# Editing a nanobody against a Knr4/Smi1-like protein

The target was a Knr4/Smi1-like domain-containing protein from Chromatium okenii.

Target sequence: MGQRSFKVKASSFIQLQLSVNLPEDYKEFLDTTGYLCFDNISQEIYGYEQGFDIEKLPCVIAATKNNKEDYSLDPTEIVISHANYEDHIIILNTQTSYIFEISLDGYKKKLANSFSDWLSVMLARNEANN

Starting nanobody, numbered sequentially rather than by an antibody scheme: QVQLVESGGGLVQAGGSLRLSCAASGSIISNYVMGWYRQAPGKERELVAAINRPGTITYYADSVKGRFTISRDNAKNTVYLQMNSLKPEDTAVYYCAAVGYNGAIAYWGQGTQVTVSS

Predicted structure:
């Protein structure tokens, strides 16, 4: 067998690996950007790019798999960031598109109605801290 | 050693149907995302369909959506591709593949020829 790479879009790969149906805006993020790092607010948005180790951050597969049991995540929830505050993580509910901040002690706060709304807030915060 | 063996290929008239099977030995396919690829003469190998580990999420190339159905039977260590409404453009060698943990193909089958006559 010659050298071959799996040539499927990042969004399709993540859906297959995590067994979720992703919202269209997060699929677009995966397929156009892959992942983001915000230096000014020290925050990452987890995703996937060619060459990522899917068992390690910042791969969204690793983030979701490593936190599923401790945070009691539903099968339709994925981890897209860390809030950079104690054990707080940021999840995307793939059925509703809602973005939540959650913690191990049961704290849960809705941050946005969609990934693109949340991303817009993060972009604005990063620019304001330039 | 893991082996994937495709079967069910052959010659069929346009509009007809074929069902491909991929039987695995030496490993349990329930641990893998599985895919069907095809390669026509002079063309690159392309992903046709893929299915997640439990069989609840599927992917199809646009050229086959609505005509092809991927499925799996993990108890029989087998993946299937039901191909309906076949067209001459579907003529290719079809390969079964297991997707590794890093997104690369861990195992390829040997291929089975599908020929669709007009």
């Amino acid at each position: 067998m010659g050298q071959r790479s799996f040539k499927v879009k990042a969004s399709s790969f993540i859906q297959l690996q995590l067994s979720v149906n992703l919202p269209e805006d997060y699929k677009e993020f995966l397929d156009t950007t892959g992942y983001l790092c915000f230096d000014n607010i020290s925050q990452e948005i987890y995703g996937y790019e060619q060459g990522f180790d899917i068992e390690k951050l910042p791969c969204v597969i690793a983030a979701t798999k490593n936190n599923k049991e401790d945070y009691s995540l539903d099968p339709t929830e994925i981890v897209i960031s860390h809030a950079n505050y104690e054990d707080h993580i940021i999840i995307l509910n793939t059925q509703t598109s809602y973005i939540f901040e959650i913690s191990l002690d049961g704290y849960k706060k809705k941050l946005a109605n969609s990934f693109s709304d949340w991303l817009s807030v993060m972009l604005a915060r990063n620019e304001a801290n330039n | 050693q893991v082996q994937l063996v495709e079967s069910g290929g052959g010659l069929v008239q346009a509009g007809g149907s074929l069902r491909l099977s991929c039987a695995a030995s030496g490993s349990i396919i329930s641990n893998y995302v599985m895919g069907w690829y095809r390669q026509a003469p002079g063309k690159e190998r392309e992903l046709v369909a893929a299915i997640n580990r439990p069989g609840t999420i599927t992917y199809y190339a646009d050229s086959v959506k609505g005509r092809f159905t991927i499925s799996r039977d993990n108890a029989k260590n087998t993946v299937y591709l039901q191909m309906n409404s076949l067209k001459p453009e579907d003529t290719a060698v079809y390969y079964c593949a297991a997707v590794g943990y890093n997104g690369a193909i861990a195992y390829w089958g040997q291929g089975t020829q599908v020929t669709v006559s007009s």

All structures and outcomes here were predicted rather than measured, so real binding may differ.

## The CDR3 and CDR2 contacts

The first variant combined G103R and I105R in the nanobody's CDR3 and scored far below the starting design. G103 had only grazed target F6 and F13, and I105 had brushed F6. With both arginines present, the model could not place the nanobody reliably. Two long, positive side chains may have been a poor match for this aromatic patch, though neither was tested alone. The starting design remained the incumbent, the design on which the next edits were made.

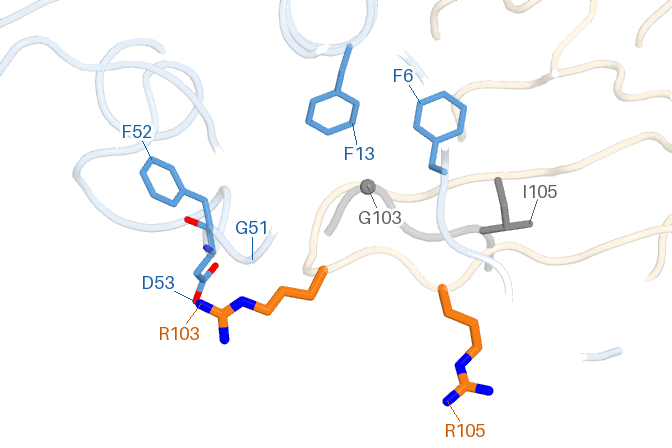
G103R and I105R laid onto the earlier pose, with old side chains gray, new ones orange, and target F6, F13, G51, F52 and D53 blue. These views use one predicted model apiece and draw its polar contacts as dashes; the text follows the consensus of the predictions, so the two can differ.

Pairing I57N with I105P was predicted to destabilize the complex severely. In CDR2, I57 had rested against target Q15, S19, V20 and N21, while I105 contributed little contact. No dependable pose emerged afterwards. Asparagine plausibly gave up useful nonpolar packing, but proline also restricts the backbone, and the two effects could not be separated.

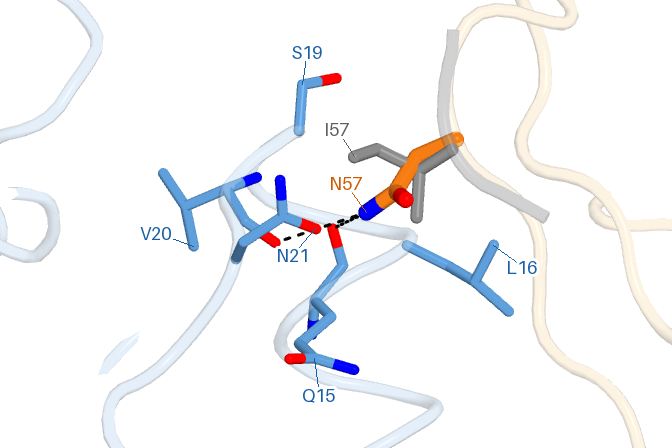
I57N beside target Q15, L16, S19, V20 and N21.

With N52H and T56V, both in CDR2, the modelled interaction got much weaker. Binder N52 had packed against target L16 and hydrogen-bonded to S19, whereas T56 had no lasting contact. The variant's placement was uncertain. A histidine ring might crowd the space that asparagine occupied, although an indirect effect of valine on the loop was also possible.

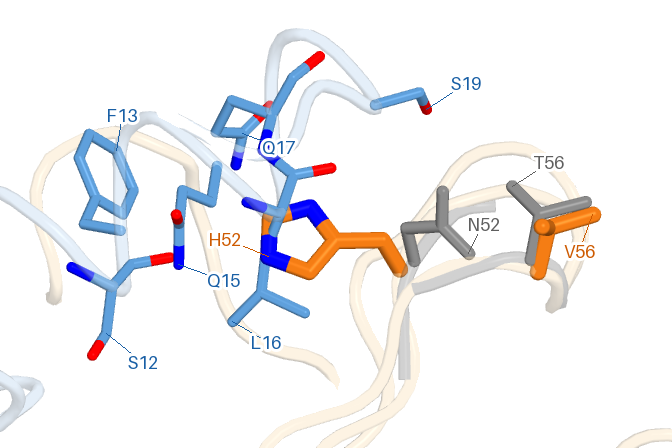
N52H and T56V laid onto the earlier pose, near target Q15, L16, Q17 and S19.

The aromatic pair I57F and Y59W proved far inferior by the score. The edits enlarged both the isoleucine lying on the target's Q15 to N21 stretch and the tyrosine lying on V8 and S12, and the model no longer settled on a complex. Excess bulk was a reasonable suspicion, but this variant could not show at which position.

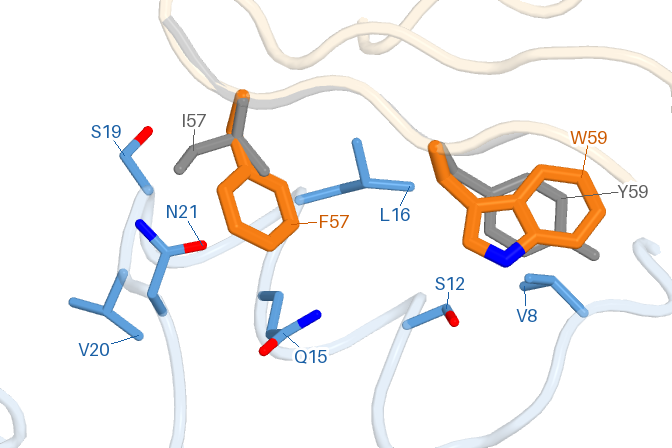
I57F and Y59W superimposed on the earlier pose, with target V8, S12, Q15, S19, V20 and N21.

## CDR1 and position 103

V33Q together with G103Y scored far below the incumbent. In CDR1, V33 had made a hydrophobic contact with target L16, and G103 had sat at the edge of F6 and F13. There was no trustworthy new pose to inspect. A longer, polar glutamine could have spoiled the leucine contact, while the tyrosine's role remained unknown.

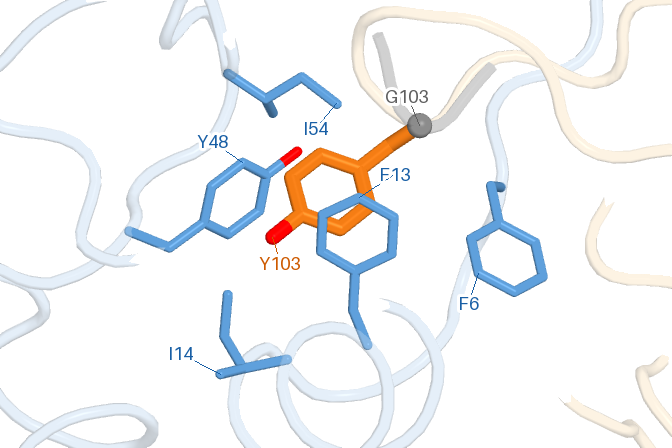
G103Y laid onto the earlier pose among target F6, F13, I14, Y48 and I54.

At the same positions, V33T and G103L made the modelled interaction much weaker. Again the nanobody lacked a clear placement. Threonine has nearly the shape of valine, so polarity beside target L16 may have mattered, but the leucine introduced near F13 could equally have been responsible.

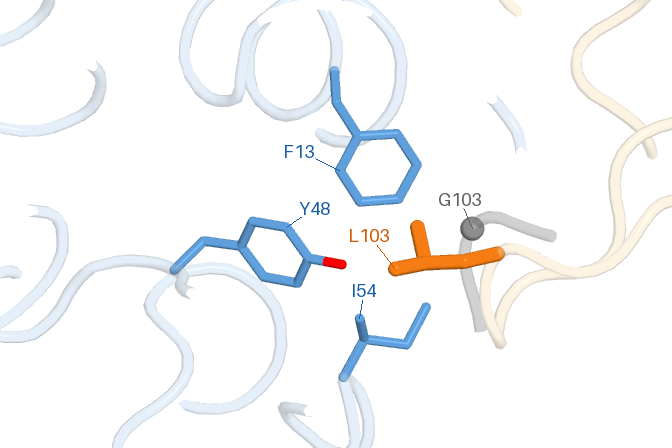
G103L near target F13, Y48 and I54.

G103E alone scored above the starting design and became the incumbent. Where glycine had hardly engaged the target, E103 packed against F13 and Y48, hydrogen-bonded to Y48 and formed a main-chain hydrogen bond with the backbone of F6. Its binder neighbour N102 also gained a hydrogen bond to the backbone of target I54. Glutamate probably suited the site because its methylene groups can lie against rings while its carboxylate accepts hydrogen bonds.

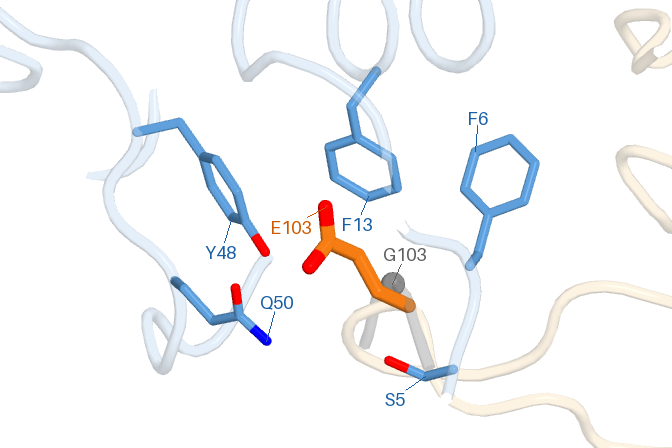
G103E with target S5, F6, F13, Y48 and Q50.

## Along CDR3 and across the CDR2 face

Adding N52Y and Y101K was predicted to destabilize the complex greatly. The edits replaced the asparagine at target L16 and S19 and a tyrosine that, in this incumbent, hydrogen-bonded to target D53 and packed against E55. Lysine might look attractive beside those acidic residues, yet no reliable pose survived. Crowding at 52, loss of the ring at 101, or both could explain this.

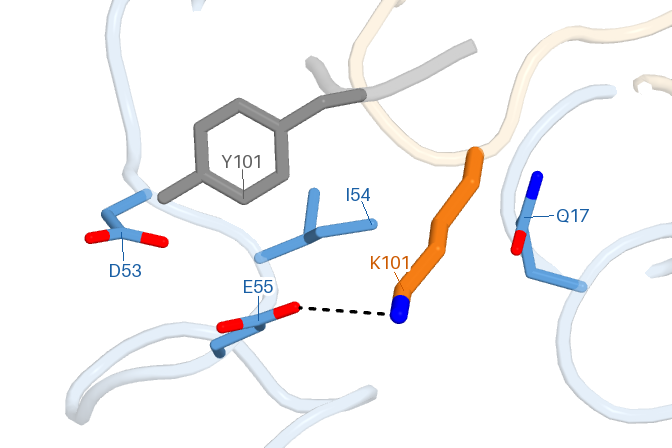
Y101K near target Q17, D53, I54 and E55.

The variant carrying Y59W and N102S was far superior by the score, and both edits were kept. W59 packed against target V8 just as tyrosine had. S102 gave up the hydrogen bond to the I54 backbone and only skimmed F13, Q17 and I54.

The gains appeared elsewhere: binder I57 reached target V20, the G100 backbone hydrogen-bonded to Q17, and Y101 packed against K65. Binder R53 also ceased to sit near the like charge of K65, although I57 lost its contact with L16 and E103 its contact with F13. This suggested that the loops had settled into a better overall fit, which could not be credited to either edit alone. Tryptophan at 59 was evidently acceptable here, casting suspicion on I57F in the earlier aromatic pair.

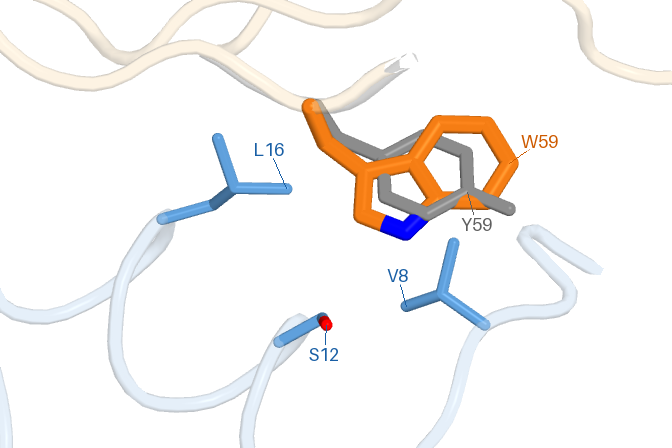
Y59W beside target V8, S12 and L16.

The reversion W59Y, combined with I105N, scored far below the new incumbent. Position 59 still touched target V8. I105, however, had by now been making backbone hydrogen bonds to target Q3 and R4 and packing against F6, whereas N105 merely lay against Q3. The backbone bond between binder E103 and target F6 disappeared too, as did packing of R45 on R4 and I57 on Q15. New contacts from binder L47 to V8 and S102 to E55 apparently did not compensate. CDR3 seemed to have loosened from the target's N-terminal segment, though losing tryptophan may also have contributed.

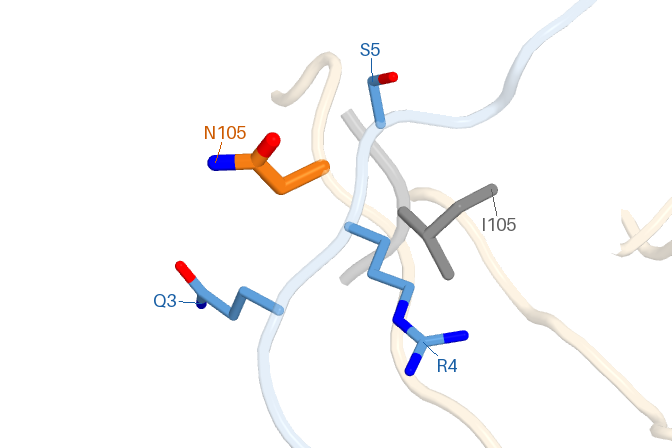
I105N near target Q3, R4 and S5, with the old binder laid onto the new pose.

The single edit Y101L left the modelled interaction much weaker. Tyrosine had packed against target K65, while leucine contacted I54 instead. The hydrogen bond from binder G100 to Q17 was lost, and binder R53 again approached the positive K65. The framework shifted as well, with R45 moving from target R4 to M1 and Y37 bonding to the S5 backbone. The ring's longer reach probably helped to hold the loop in position, something hydrophobicity alone did not achieve.

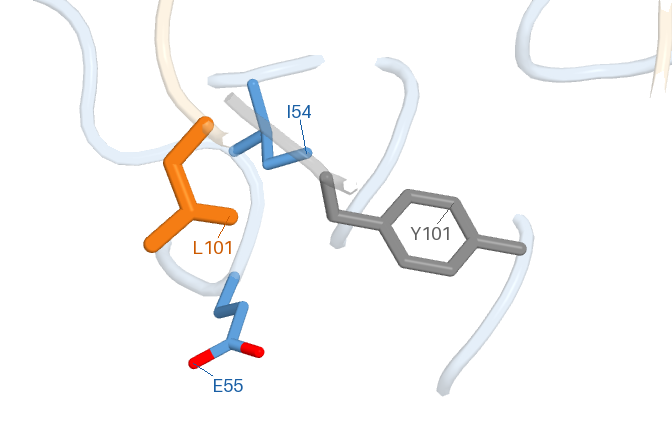
Y101L near target I54 and E55, with the old binder laid onto the new pose.

N52S with I105P was predicted to stabilize the complex, and this variant took over as incumbent. S52 lost asparagine's hydrogen bond to target S19 but packed against both L16 and S19. Nearby, binder V33 gained contact with Q17, P54 with S19, and I57 with L16. P105 only brushed R4, giving up isoleucine's backbone bonds and F6 packing.

One reading was that a smaller residue at 52 let CDR2 sit closer, consistent with the poor showing of the histidine and tyrosine variants. Proline may have helped by stiffening CDR3, but its contacts did not explain a gain, and neither edit was isolated.

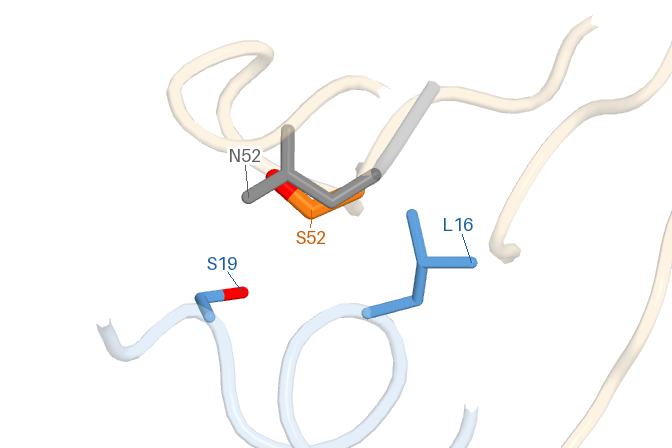
N52S against target L16 and S19.

S52T plus E103S came out far inferior by the score. E103 had been hydrogen-bonding to target Y48 and the backbones of F6 and G51, and packing against Y48 and Q50. Serine was probably too short to reproduce the side-chain contacts, while threonine added a methyl group where S52 met L16 and S19. With no convincing pose for the variant, either explanation remained open.

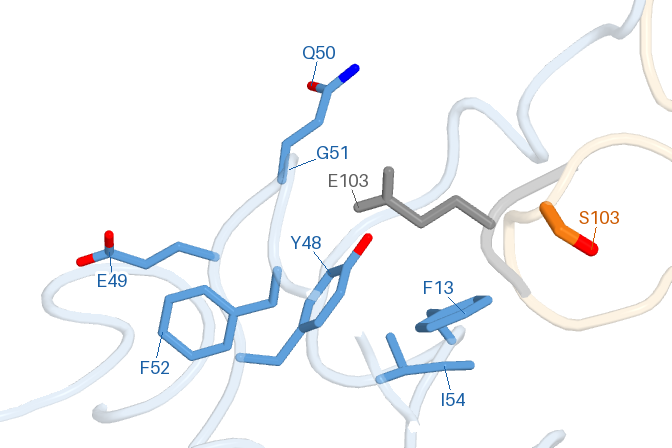
E103S laid onto the earlier pose, near target F13, Y48, Q50, G51 and I54.

## In and around the contacts with F6, L16 and Q17

The conservative CDR2 edit I51L scored below the incumbent. Both side chains made only glancing contact with target L16, but binder P54 lost its packing against S19, and I57 its packing against L16. Moving the side-chain branch may have altered how position 51 supported the loop, which would let a residue with little direct contact affect the interface.

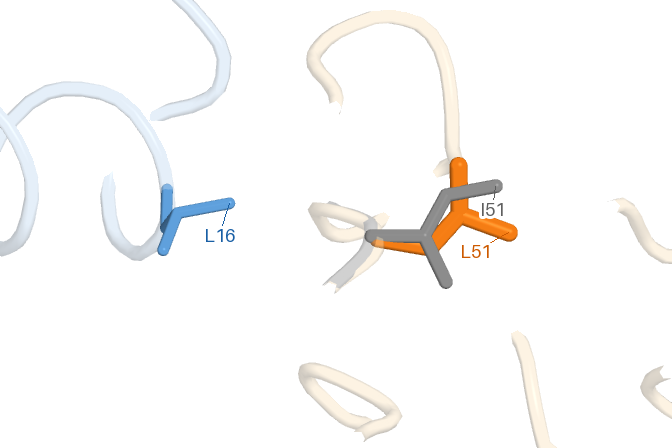
I51L and target L16.

With E103F and A104Q, the modelled interaction got weaker. F103 kept the backbone bond to target F6 and packed against F13, Y48 and I54, but could not replace glutamate's hydrogen bonds to Y48 and G51. Q104 packed against S5, which alanine had scarcely reached, and binder V33 lost contact with L16. The site could therefore accommodate a large ring, but the comparison suggested a preference for glutamate's polar tip, with the caveat that 104 changed too.

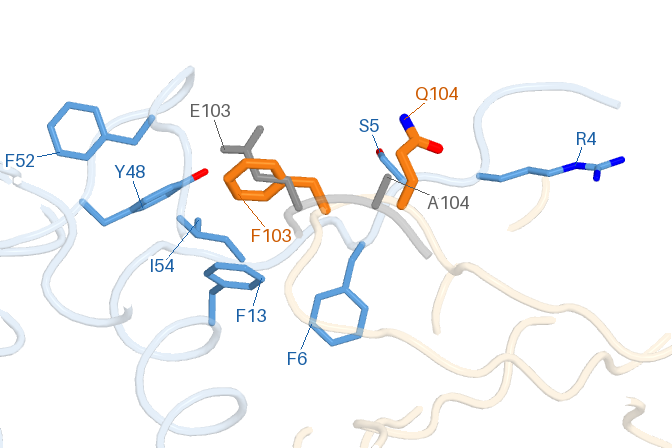
E103F and A104Q with target S5, F6, F13, Y48 and I54.

G100V in CDR3 was predicted to destabilize the complex sharply. The glycine backbone had hydrogen-bonded to target Q17, whereas valine made no persistent contact. Binder E103 gained packing against F13 but lost its bond to G51, and framework W108 came away from R4. Glycine likely permitted a loop shape that a β-branched residue could not easily adopt.

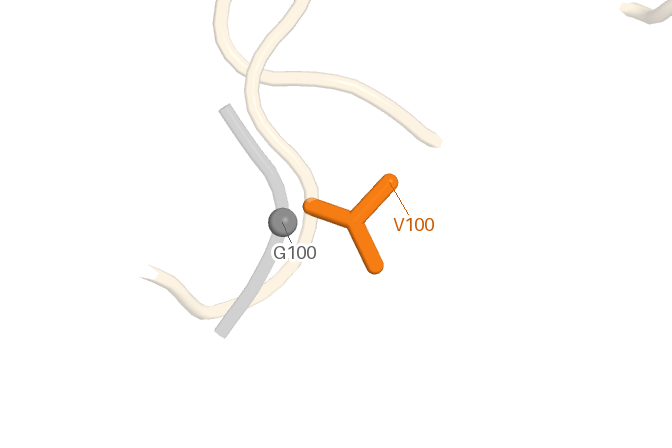
G100V, with no target residue close enough to be drawn.

Combining A104E with the reversion P105I gave a variant inferior by the score. Alanine's faint contact with target S5 gave way to a glutamate with no stable partner, while I105 packed against S5 in place of proline's light touch on R4. Elsewhere, binder V33 lost F6, W59 lost L16, and E103 exchanged its G51 bond for F13 packing. These scattered changes suggested that the two positions influenced how the whole nanobody sat.

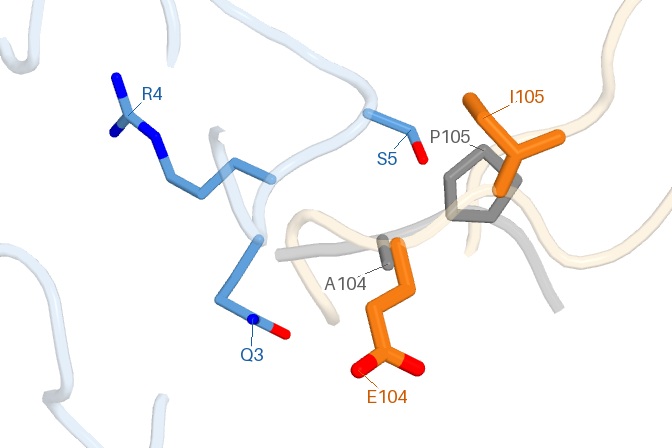
A104E and P105I beside target Q3, R4 and S5.

V33Q on its own scored far below the incumbent. The valine had been nestled against target F6, L16 and Q17, and without it the model found no reliable arrangement. Glutamine was probably too long and polar for this largely hydrophobic spot. The same edit could thus have accounted for the earlier result with G103Y, although that was on a different background.

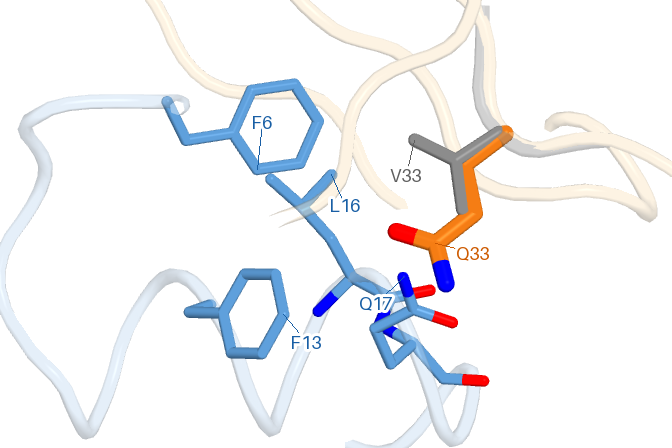
V33Q laid onto the earlier pose, facing target F6, F13, L16 and Q17.

## What the target wants from a binder

The best design carried N52S, Y59W, N102S, G103E and I105P. It scored far above the start, and its interface was predicted with confidence.

Final sequence: QVQLVESGGGLVQAGGSLRLSCAASGSIISNYVMGWYRQAPGKERELVAAISRPGTITWYADSVKGRFTISRDNAKNTVYLQMNSLKPEDTAVYYCAAVGYSEAPAYWGQGTQVTVSS

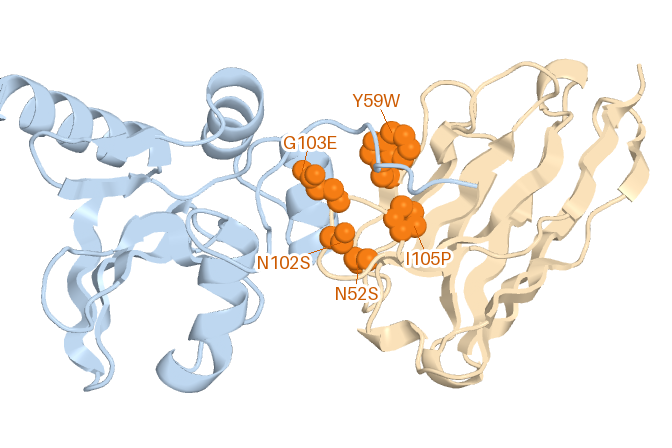
The final complex, with the target pale blue, the nanobody pale orange and side chains that differ from the start as orange spheres.

The predictions favored compact, nonpolar coverage of target F6 and L16, supplied by binder V33, L47, A50 and V99. Beside that core, they favored a small serine at 52, isoleucine at 57 along target Q15, L16, S19 and V20, and tryptophan at 59 over V8 and L16, with isoleucine retained at 51.

In CDR3, single edits gave the clearest preferences: glycine at 100 for its backbone bond to target Q17, tyrosine at 101 against I54, I61 and K65, and glutamate at 103 for hydrogen bonds to Y48 and the G51 backbone. S102 and P105 may have helped through loop shape, but like S52 and W59, they arrived only in paired edits.

By the same predictions, the things to avoid were a long polar residue at 33, a branched side chain in place of G100, and loss of the ring at 101. Paired edits argued more tentatively against bulk at 52, replacing I57 or E103, and arginines at 103 and 105.